The starting design is a nanobody of 124 residues, modelled against an ATP-dependent zinc protease from Chitinophagales. Its three binding loops, CDR1 to CDR3, sit on a patch of target strands flanked by helices.

Target sequence: MKKDFRHIIGRTDKVDFPELDLYNIEAKIDSGAYTSSIHCENVMAFYSQNDHYVSFTIYDKEMPITKEGKVFASKQVKNSFGQIEYRYSINTVINLFGENYIIELALTNRSSMKFPVLLGRKLLRDHFIVDVTRQNLSYREKIKKQVNAEKPYKPGTKKDRLQ

Starting binder sequence: QVQLQESGGGLVQAGDSLRLSCAASGRTFSIKAMGWFRQAPGKEREFVAGIMWNSDYTHYADFVKGRFTISRDNVKNTVYLQMNSLKPEDTAVYYCAAAVRPVKISGSEGYDYWGQGTQVTVSS

Folding the sequences together gives this model.
Amino acid sequence: MKKDFRHIIGRTDKVDFPELDLYNIEAKIDSGAYTSSIHCENVMAFYSQNDHYVSFTIYDKEMPITKEGKVFASKQVKNSFGQIEYRYSINTVINLFGENYIIELALTNRSSMKFPVLLGRKLLRDHFIVDVTRQNLSYREKIKKQVNAEKPYKPGTKKDRLQ
Amino acid sequence: QVQLQESGGGLVQAGDSLRLSCAASGRTFSIKAMGWFRQAPGKEREFVAGIMWNSDYTHYADFVKGRFTISRDNVKNTVYLQMNSLKPEDTAVYYCAAAVRPVKISGSEGYDYWGQGTQVTVSS
């Protein structure tokens, strides 16, 4: 018999991006979006030694932090003024329910101050069932485990042990 | 649209080393992660190690900690599993897998493409 490994996820959560050193970031589960995204500013692509990179600024507790990542995808889009823009994505790790997922994360240049992160259908379709009446299910599970262990768990601690 | 071919399996003695290779071809630009899985007779397939395609992020099953190392060569589109200090319980068919969708790195369900497997046999 096939096991159903999908978690129930609520309409919002607080999520961790260990590779980006971001923790407890406010996220909206957005079934209307295809690709997951993070709000950033100063998105600038460049080449280094024939590899394509992107520099971007994200906010961690209102502190701007500049990160770099290898471009996974880029696409040309037309904004509401008819101008051509490039939008970039990276691959990164998100921790949800104590498990590490490799995801594509689009680098959006649009403000959404309540929920900097949107989790889209690419991630949701195969891994989660959405319960719009609930919130912070992954975060609550993380906090409950930390209290029961009497020591905090960092998301990604198990990967550090295994490397 | 992605084809995977494993190599490097064989018969060795306990304590020996082997290096497995997995060559990817086809639409390799879409790969997000590669993983190694293994299956012994009568057992379920289990995760061994995974690597993110465009970063140094790796993840290992607890049972292989310290003995196996996953690595990649993006120019050759190849992933390696260096297996050291092999034990008889490591005897299994080893499968390479690739994910082109968001994937739980240790979960077989998220891997879209699979190789045919290579046999590793460790005698005492």
């Amino acid at each position: 018999m096939k096991k159903d490994f999908r978690h129930i996820i609520g309409r919002t959560d607080k999520v961790d991006f260990p590779e980006l050193d971001l923790y407890n970031i406010e996220a909206k589960i957005d079934s209307g979006a295809y690709t997951s995204s993070i709000h950033c500013e100063n998105v600038m692509a460049f080449y280094s030694q024939n590899d394509h990179y992107v520099s971007f600024t994200i906010y961690d507790k209102e502190m701007p932090i500049t990160k770099e990542g290898k471009v996974f995808a880029s696409k040309q889009v037309k904004n509401s003024f008819g101008q051509i823009e490039y939008r970039y994505s990276i691959n990164t790790v998100i921790n949800l329910f104590g498990e590490n997922y490799i995801i594509e994360l689009a680098l959006t240049n649009r403000s959404s101050m309540k929920f900097p992160v949107l989790l889209g259908r690419k991630l949701l379709r195969d891994h989660f069932i959405v319960d719009v009446t609930r919130q912070n299910l992954s975060y609550r599970e993380k906090i409950k485990k930390q209290v029961n262990a009497e020591k905090p768990y960092k998301p990604g601690t198990k990967k550090d042990r295994l490397q | 649209q992605v084809q995977l071919q494993e190599s490097g399996g064989g018969l060795v003695q306990a304590g020996d080393s082997l290096r497995l290779s997995c060559a990817a071809s086809g639409r390799t630009f879409s790969i997000k992660a590669m993983g190694w899985f293994r299956q012994a007779p009568g057992k379920e397939r289990e995760f061994v190690a995974g690597i993110m395609w465009n970063s140094d992020y790796t993840h290992y099953a607890d049972f292989v900690k310290g003995r196996f190392t996953i690595s990649r060569d993006n120019v050759k589109n190849t992933v390696y599993l260096q297996m050291n200090s092999l034990k008889p319980e490591d005897t299994a068919v080893y499968y390479c897998a690739a994910a082109v969708r968001p994937v739980k790195i240790s979960g077989s369900e998220g891997y879209d493409y699979w190789g045919q497997g290579t046999q590793v046999t460790v005698s005492s």

All structures and outcomes here are computed rather than measured, and real binding may differ. Residues are numbered sequentially along each chain, without an antibody numbering scheme.

CDR3 pairs with a target strand through backbone hydrogen bonds, binder V103 to target I102 and binder I105 to target N100. In CDR2, binder M52 and Y57 also cover target I102. Salt bridges join binder K32, R101 and K104 to target E104, D126 and E99, respectively. Each step mutates the best design so far.

The first step makes N54S and D56V in CDR2. Binder N54 rests against target K70, while D56 has no steady partner. The pair is predicted to reduce affinity sharply, and the binder can no longer be placed with confidence. The original contacts do not explain so large a loss.

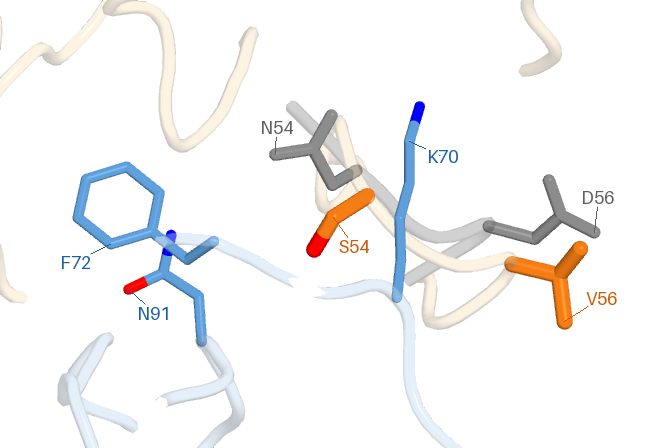
N54S and D56V are shown with old side chains in gray, new ones in orange, and target K70, F72 and N91 in blue. Only one of the repeated predictions is pictured each time, with dashes for its possible hydrogen bonds; the text goes by what most predictions agree on, which may be fewer bonds.

Step two combines K32N and M52F. Binder K32 pairs with target E104, and M52 lies against target N91, T92 and I102. The modelled complex shows severely impaired binding, with no reliable pose. Asparagine cannot keep the salt bridge, and a rigid ring may fit poorly where flexible methionine lies.

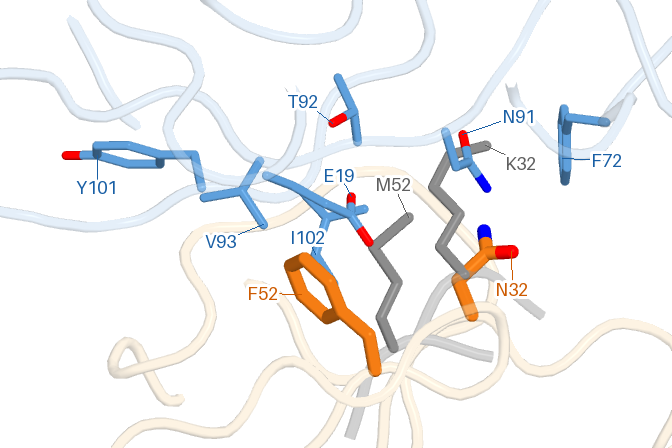
M52F and K32N appear near target F72, N91, T92 and I102.

Step three makes R101V and K104D. Binder R101 pairs with target D126 near the like-charged R125, while K104 touches target Y101 and pairs with E99. The calculation suggests far poorer binding and leaves the pose uncertain. A likely cause is that both positive charges disappear, and aspartate would face the acidic target E99.

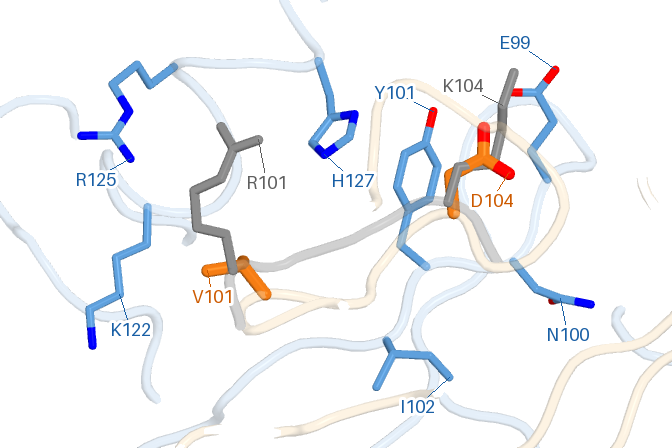
R101V and K104D are laid onto the earlier design's pose, beside target E99, Y101 and R125.

In step four, S30N changes a residue that grazes target F72, and Y57Q replaces a ring that covers target V93, N100 and I102 and hydrogen-bonds to N100. Modelling suggests a large loss of affinity, without a dependable pose. Removing the aromatic surface is the likelier cause, although neither mutation is tested alone.

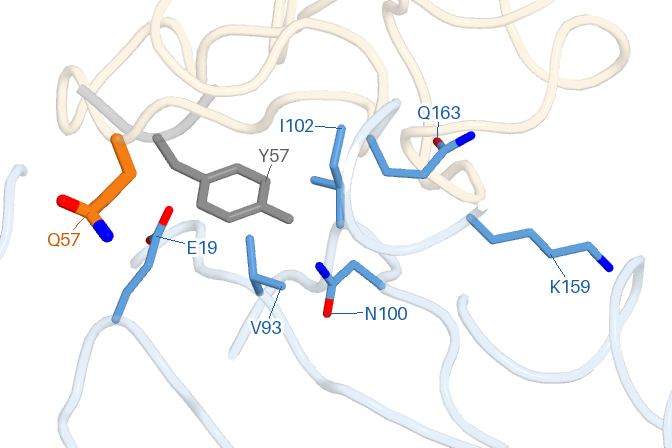
Y57Q is shown with target E19, V93, N100 and I102.

Step five, R101N with K104M, returns to the partners of target D126 and E99. The predicted effect is much lower affinity, again with no clear placement. Both replacements are neutral, so losing these basic side chains seems costly even without an added negative charge.

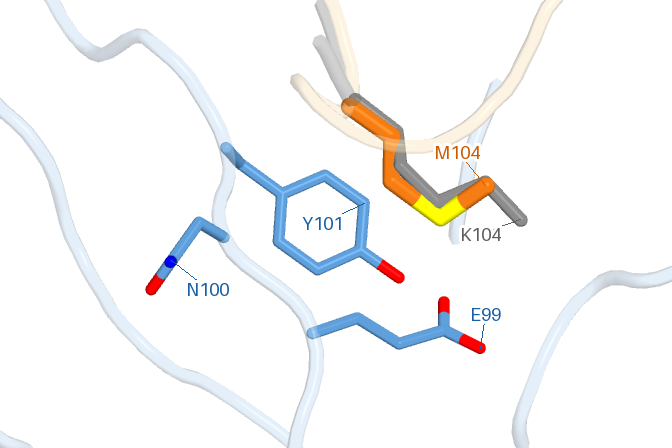
K104M appears beside target E99, N100 and Y101.

Step six makes T58A and E109D. Binder T58 has no steady contact, and E109 only brushes target F5. Together the mutations are expected to weaken the interaction, and the pose becomes uncertain. Such sparse contacts offer no explanation.

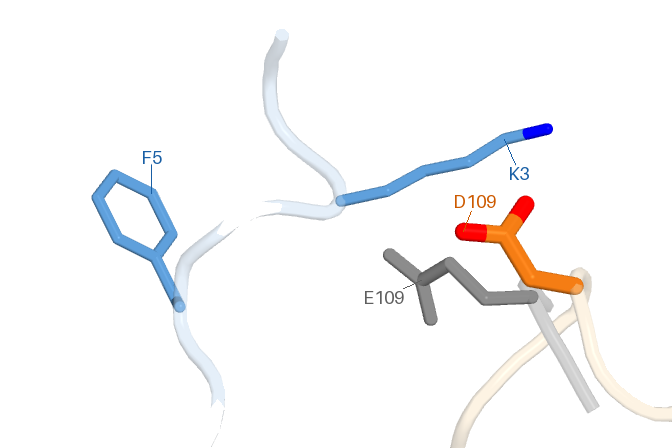
E109D is shown near target K3 and F5.

Step seven pairs Y57K with P102N. Binder Y57 covers target V93, N100 and I102, while P102 nestles against target I103, K122 and L123 and makes a backbone hydrogen bond to H127. The pair is predicted to reduce affinity greatly, and no trustworthy pose emerges. Exchanging two rings for flexible polar side chains may sacrifice both packing and loop shape.

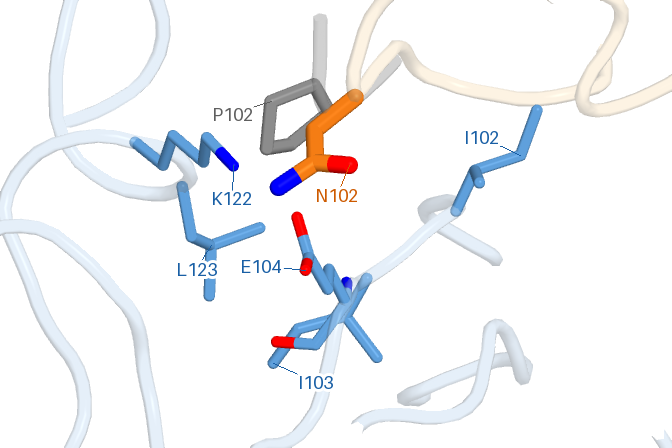
P102N appears among target I103, E104, K122 and L123.

Step eight makes K32R, at the salt bridge to target E104, and Y57W, over target V93, N100 and I102. The modelled complex shows greatly improved binding, and both mutations are carried forward. Binder R32 keeps the bridge, touches target F72, N91 and I102, and hydrogen-bonds to N91, though it approaches the positive K122. Binder W57 lies on target E19, V93 and N100.

Nearby, binder A33, M52 and I105 gain packing against target I102, V93 and N100, respectively. Binder R101 is no longer close to target R125, and K104 loses its bridge to target E99. The larger side chains probably fill the interface better while keeping their basic and aromatic character.

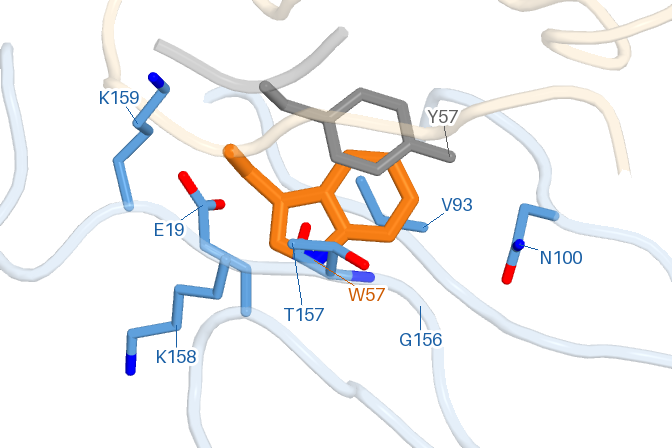
Y57W is shown with target E19, V93 and N100.

Step nine makes P102Y and I105A. Binder P102 now leans on target K122, and I105 touches target V93, N100 and I102 while pairing with the N100 backbone. The calculation suggests much poorer binding, with no settled pose. Tyrosine may crowd its site, and alanine may leave a hydrophobic gap.

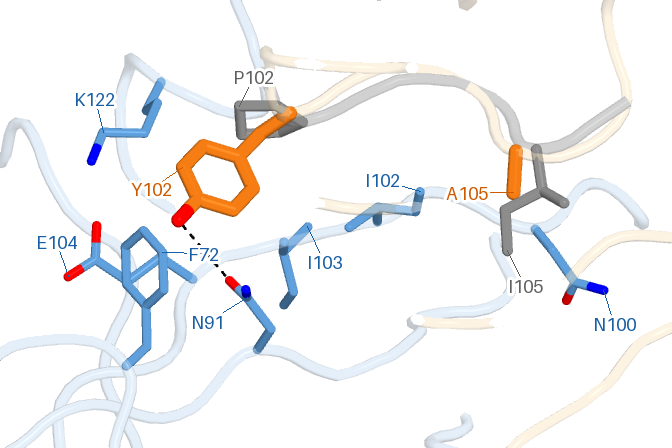
P102Y and I105A appear with target N100, I102, I103 and K122.

Step ten combines T58W, at a position without a steady partner, with V103I, which changes a residue lying along target I102. Modelling suggests that the binder loses much of its affinity. Yet binder I103 keeps the old contacts, K104 regains its bridge to target E99, and W58 meets target K159 through L162, hydrogen-bonding to the D160 backbone. These contacts do not explain the loss, although holding a possibly mobile chain end could carry a cost.

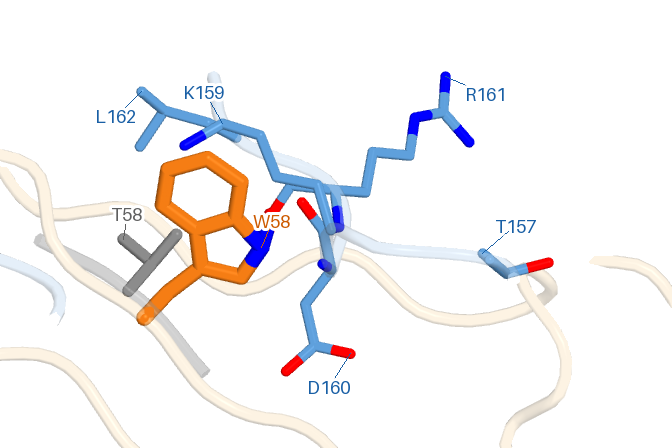
T58W is shown beside target K159, D160, R161 and L162.

Step eleven makes M52Y and P102N. Binder M52 rests on target N91, T92, V93 and I102, and P102 on target K122. Computed affinity falls steeply, and the binder's placement is unresolved. As with M52F, an aromatic ring may be too bulky here, but each case includes a second mutation.

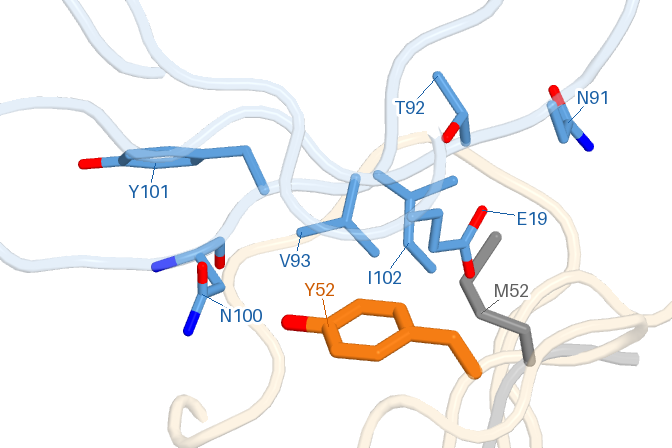
M52Y appears among target N91, T92, V93 and I102.

Step twelve makes S30W and R101L. Binder S30 skims target F72, and R101 pairs with target D126. The mutations are expected to weaken the interaction severely. Binder W30 still only skims target F72, L101 scarcely reaches target R125, and R32 stops packing against target N91. The lost salt bridge plausibly contributes, with no new packing to repay it.

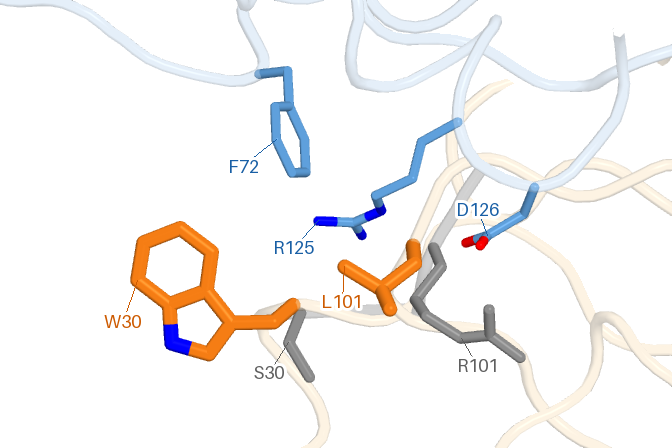
R101L and S30W are shown with target F72, R125 and D126.

Step thirteen makes P102A and S106V. Binder P102 contacts target K122, while S106 lightly touches target E99. The pair is predicted to reduce affinity. Binder A102 only grazes target I102, K122 and H127, and V106 has no steady contact, although K104 recovers its bridge to target E99. Alanine may be too small to fill its site.

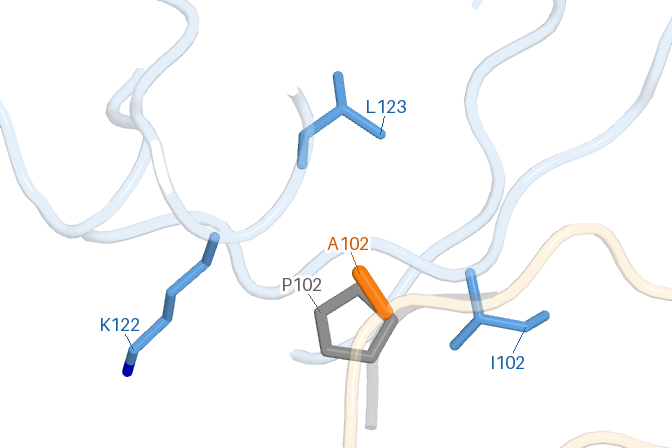
P102A appears near target I102, K122 and L123.

Step fourteen combines N54S and V103A, at residues resting on target K70 and I102, respectively. The modelled complex shows improved binding, and both mutations are kept. Binder S54 still touches target K70, while A103 gives up packing on target I102 but retains the backbone hydrogen bond. The contacts do not explain the gain, though they suggest that binder position 103 works mainly through its backbone. Since N54S is tolerated here, D56V becomes the likelier cause of the loss in step one.

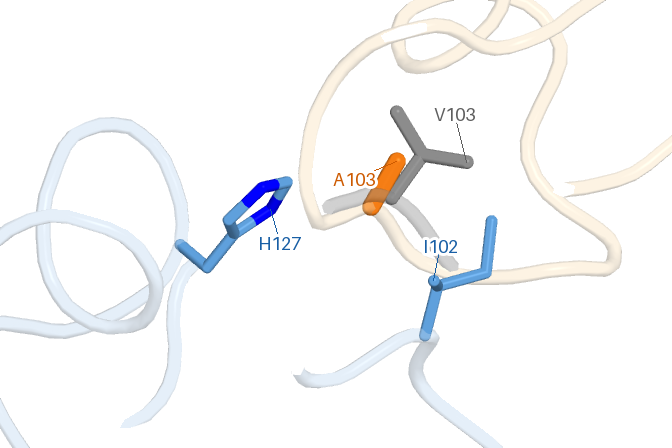
V103A is shown with target I102 and H127.

Step fifteen makes F29R and R32I. Binder F29 brushes target F72, while R32 covers target F72, N91 and I102, with polar links to N91 and E104. The calculation suggests poorer binding. Binder R29 gains a salt bridge to target D51, but I32 keeps only the packing on target N91 and I102. Binder A33 and I105 also lose packing on target I102 and Y101, respectively. The new bridge apparently cannot offset these losses.

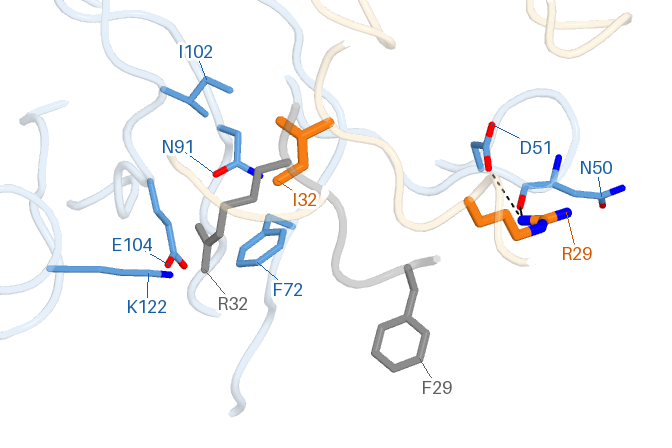
R32I and F29R appear with target D51, F72, N91, I102 and E104.

Step sixteen makes R32K and P102D. Binder R32 bridges to target E104 but lies near the positive K122, and P102 touches target K122 and L123, with a backbone hydrogen bond to H127. Modelling suggests that the binder gains affinity, and both mutations are carried forward. The restored K32 keeps arginine's packing and polar links without its closeness to target K122. Binder D102 fits against target I102, I103, K122 and L123 and hydrogen-bonds to the E104 backbone. Reduced repulsion at position 32, a closer fit at 102, or both may outweigh placing aspartate near the acidic target E104.

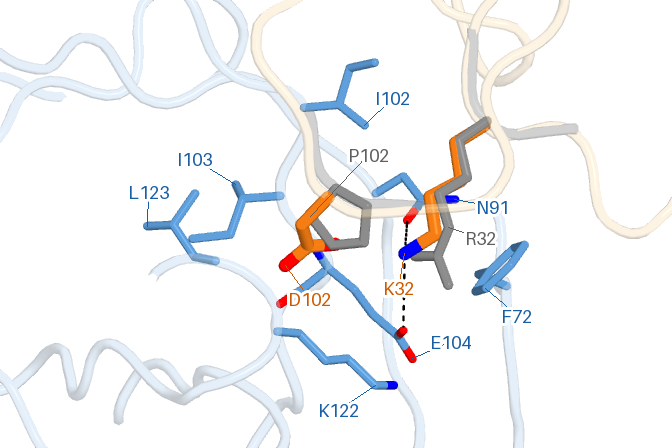
R32K and P102D are shown among target N91, I102, I103, E104, K122 and L123.

Step seventeen makes A33L and M52L. Both binder residues touch target I102, and M52 also reaches target N91, T92 and V93. Predicted affinity stays about the same, so the mutations are not kept. Both leucines contact target I102, and L52 retains target V93 but loses N91 and T92. Binder R101 regains its bridge to target D126, while D102 loses packing on target I102. These changes may roughly cancel.

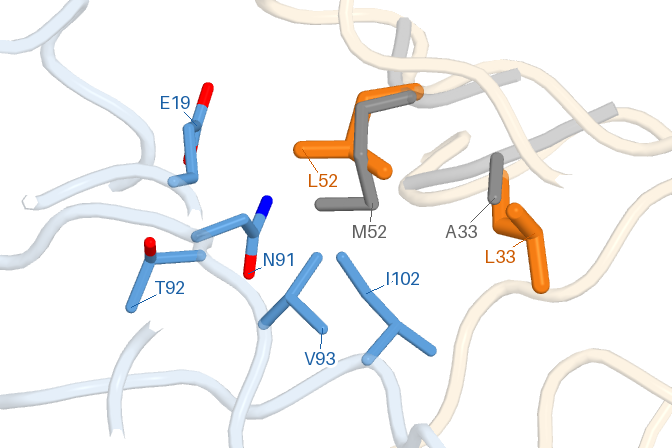
M52L and A33L appear beside target N91, T92, V93 and I102.

The best design overall comes from step sixteen. It differs from the start by N54S, Y57W, P102D and V103A, and is predicted to bind far better, with a confidently modelled interface.

Final binder sequence: QVQLQESGGGLVQAGDSLRLSCAASGRTFSIKAMGWFRQAPGKEREFVAGIMWSSDWTHYADFVKGRFTISRDNVKNTVYLQMNSLKPEDTAVYYCAAAVRDAKISGSEGYDYWGQGTQVTVSS

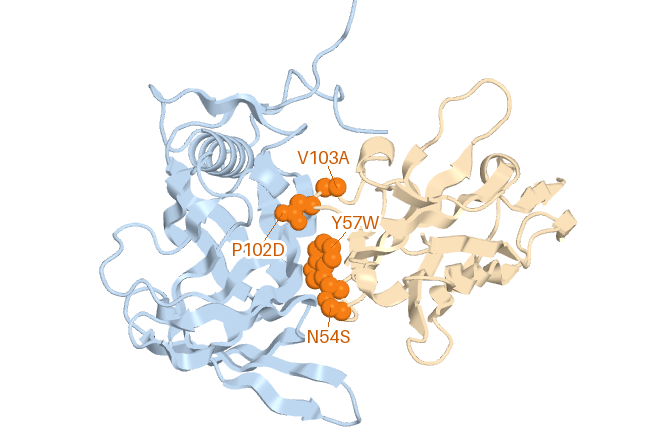
The final complex shows the target in pale blue and the binder in pale orange, with the side chains from N54S, Y57W, P102D and V103A as orange spheres.

The predictions favor a binder that pairs its backbone at positions 103 and 105 with target I102 and N100, then packs around that strand. On the binder, this means tryptophan at 57, a nonaromatic hydrophobic residue such as methionine or leucine at 52, and isoleucine at 105, while alanine suffices at 103. Position 32 suits lysine or arginine reaching target E104, and position 102 suits a compact residue that fills its site, with aspartate in the best design. Binder S55 and H59 add hydrogen bonds to target E19 and N100.

Because the mutations come in pairs, each preference is an inference. With that caution, the predictions favor keeping binder R101 and K104, even though their salt bridges come and go. They disfavor aromatic rings at 52 or 102, flexible polar residues at 57, loss of the positive charge at 32, and added bulk at the rim positions 30 and 58.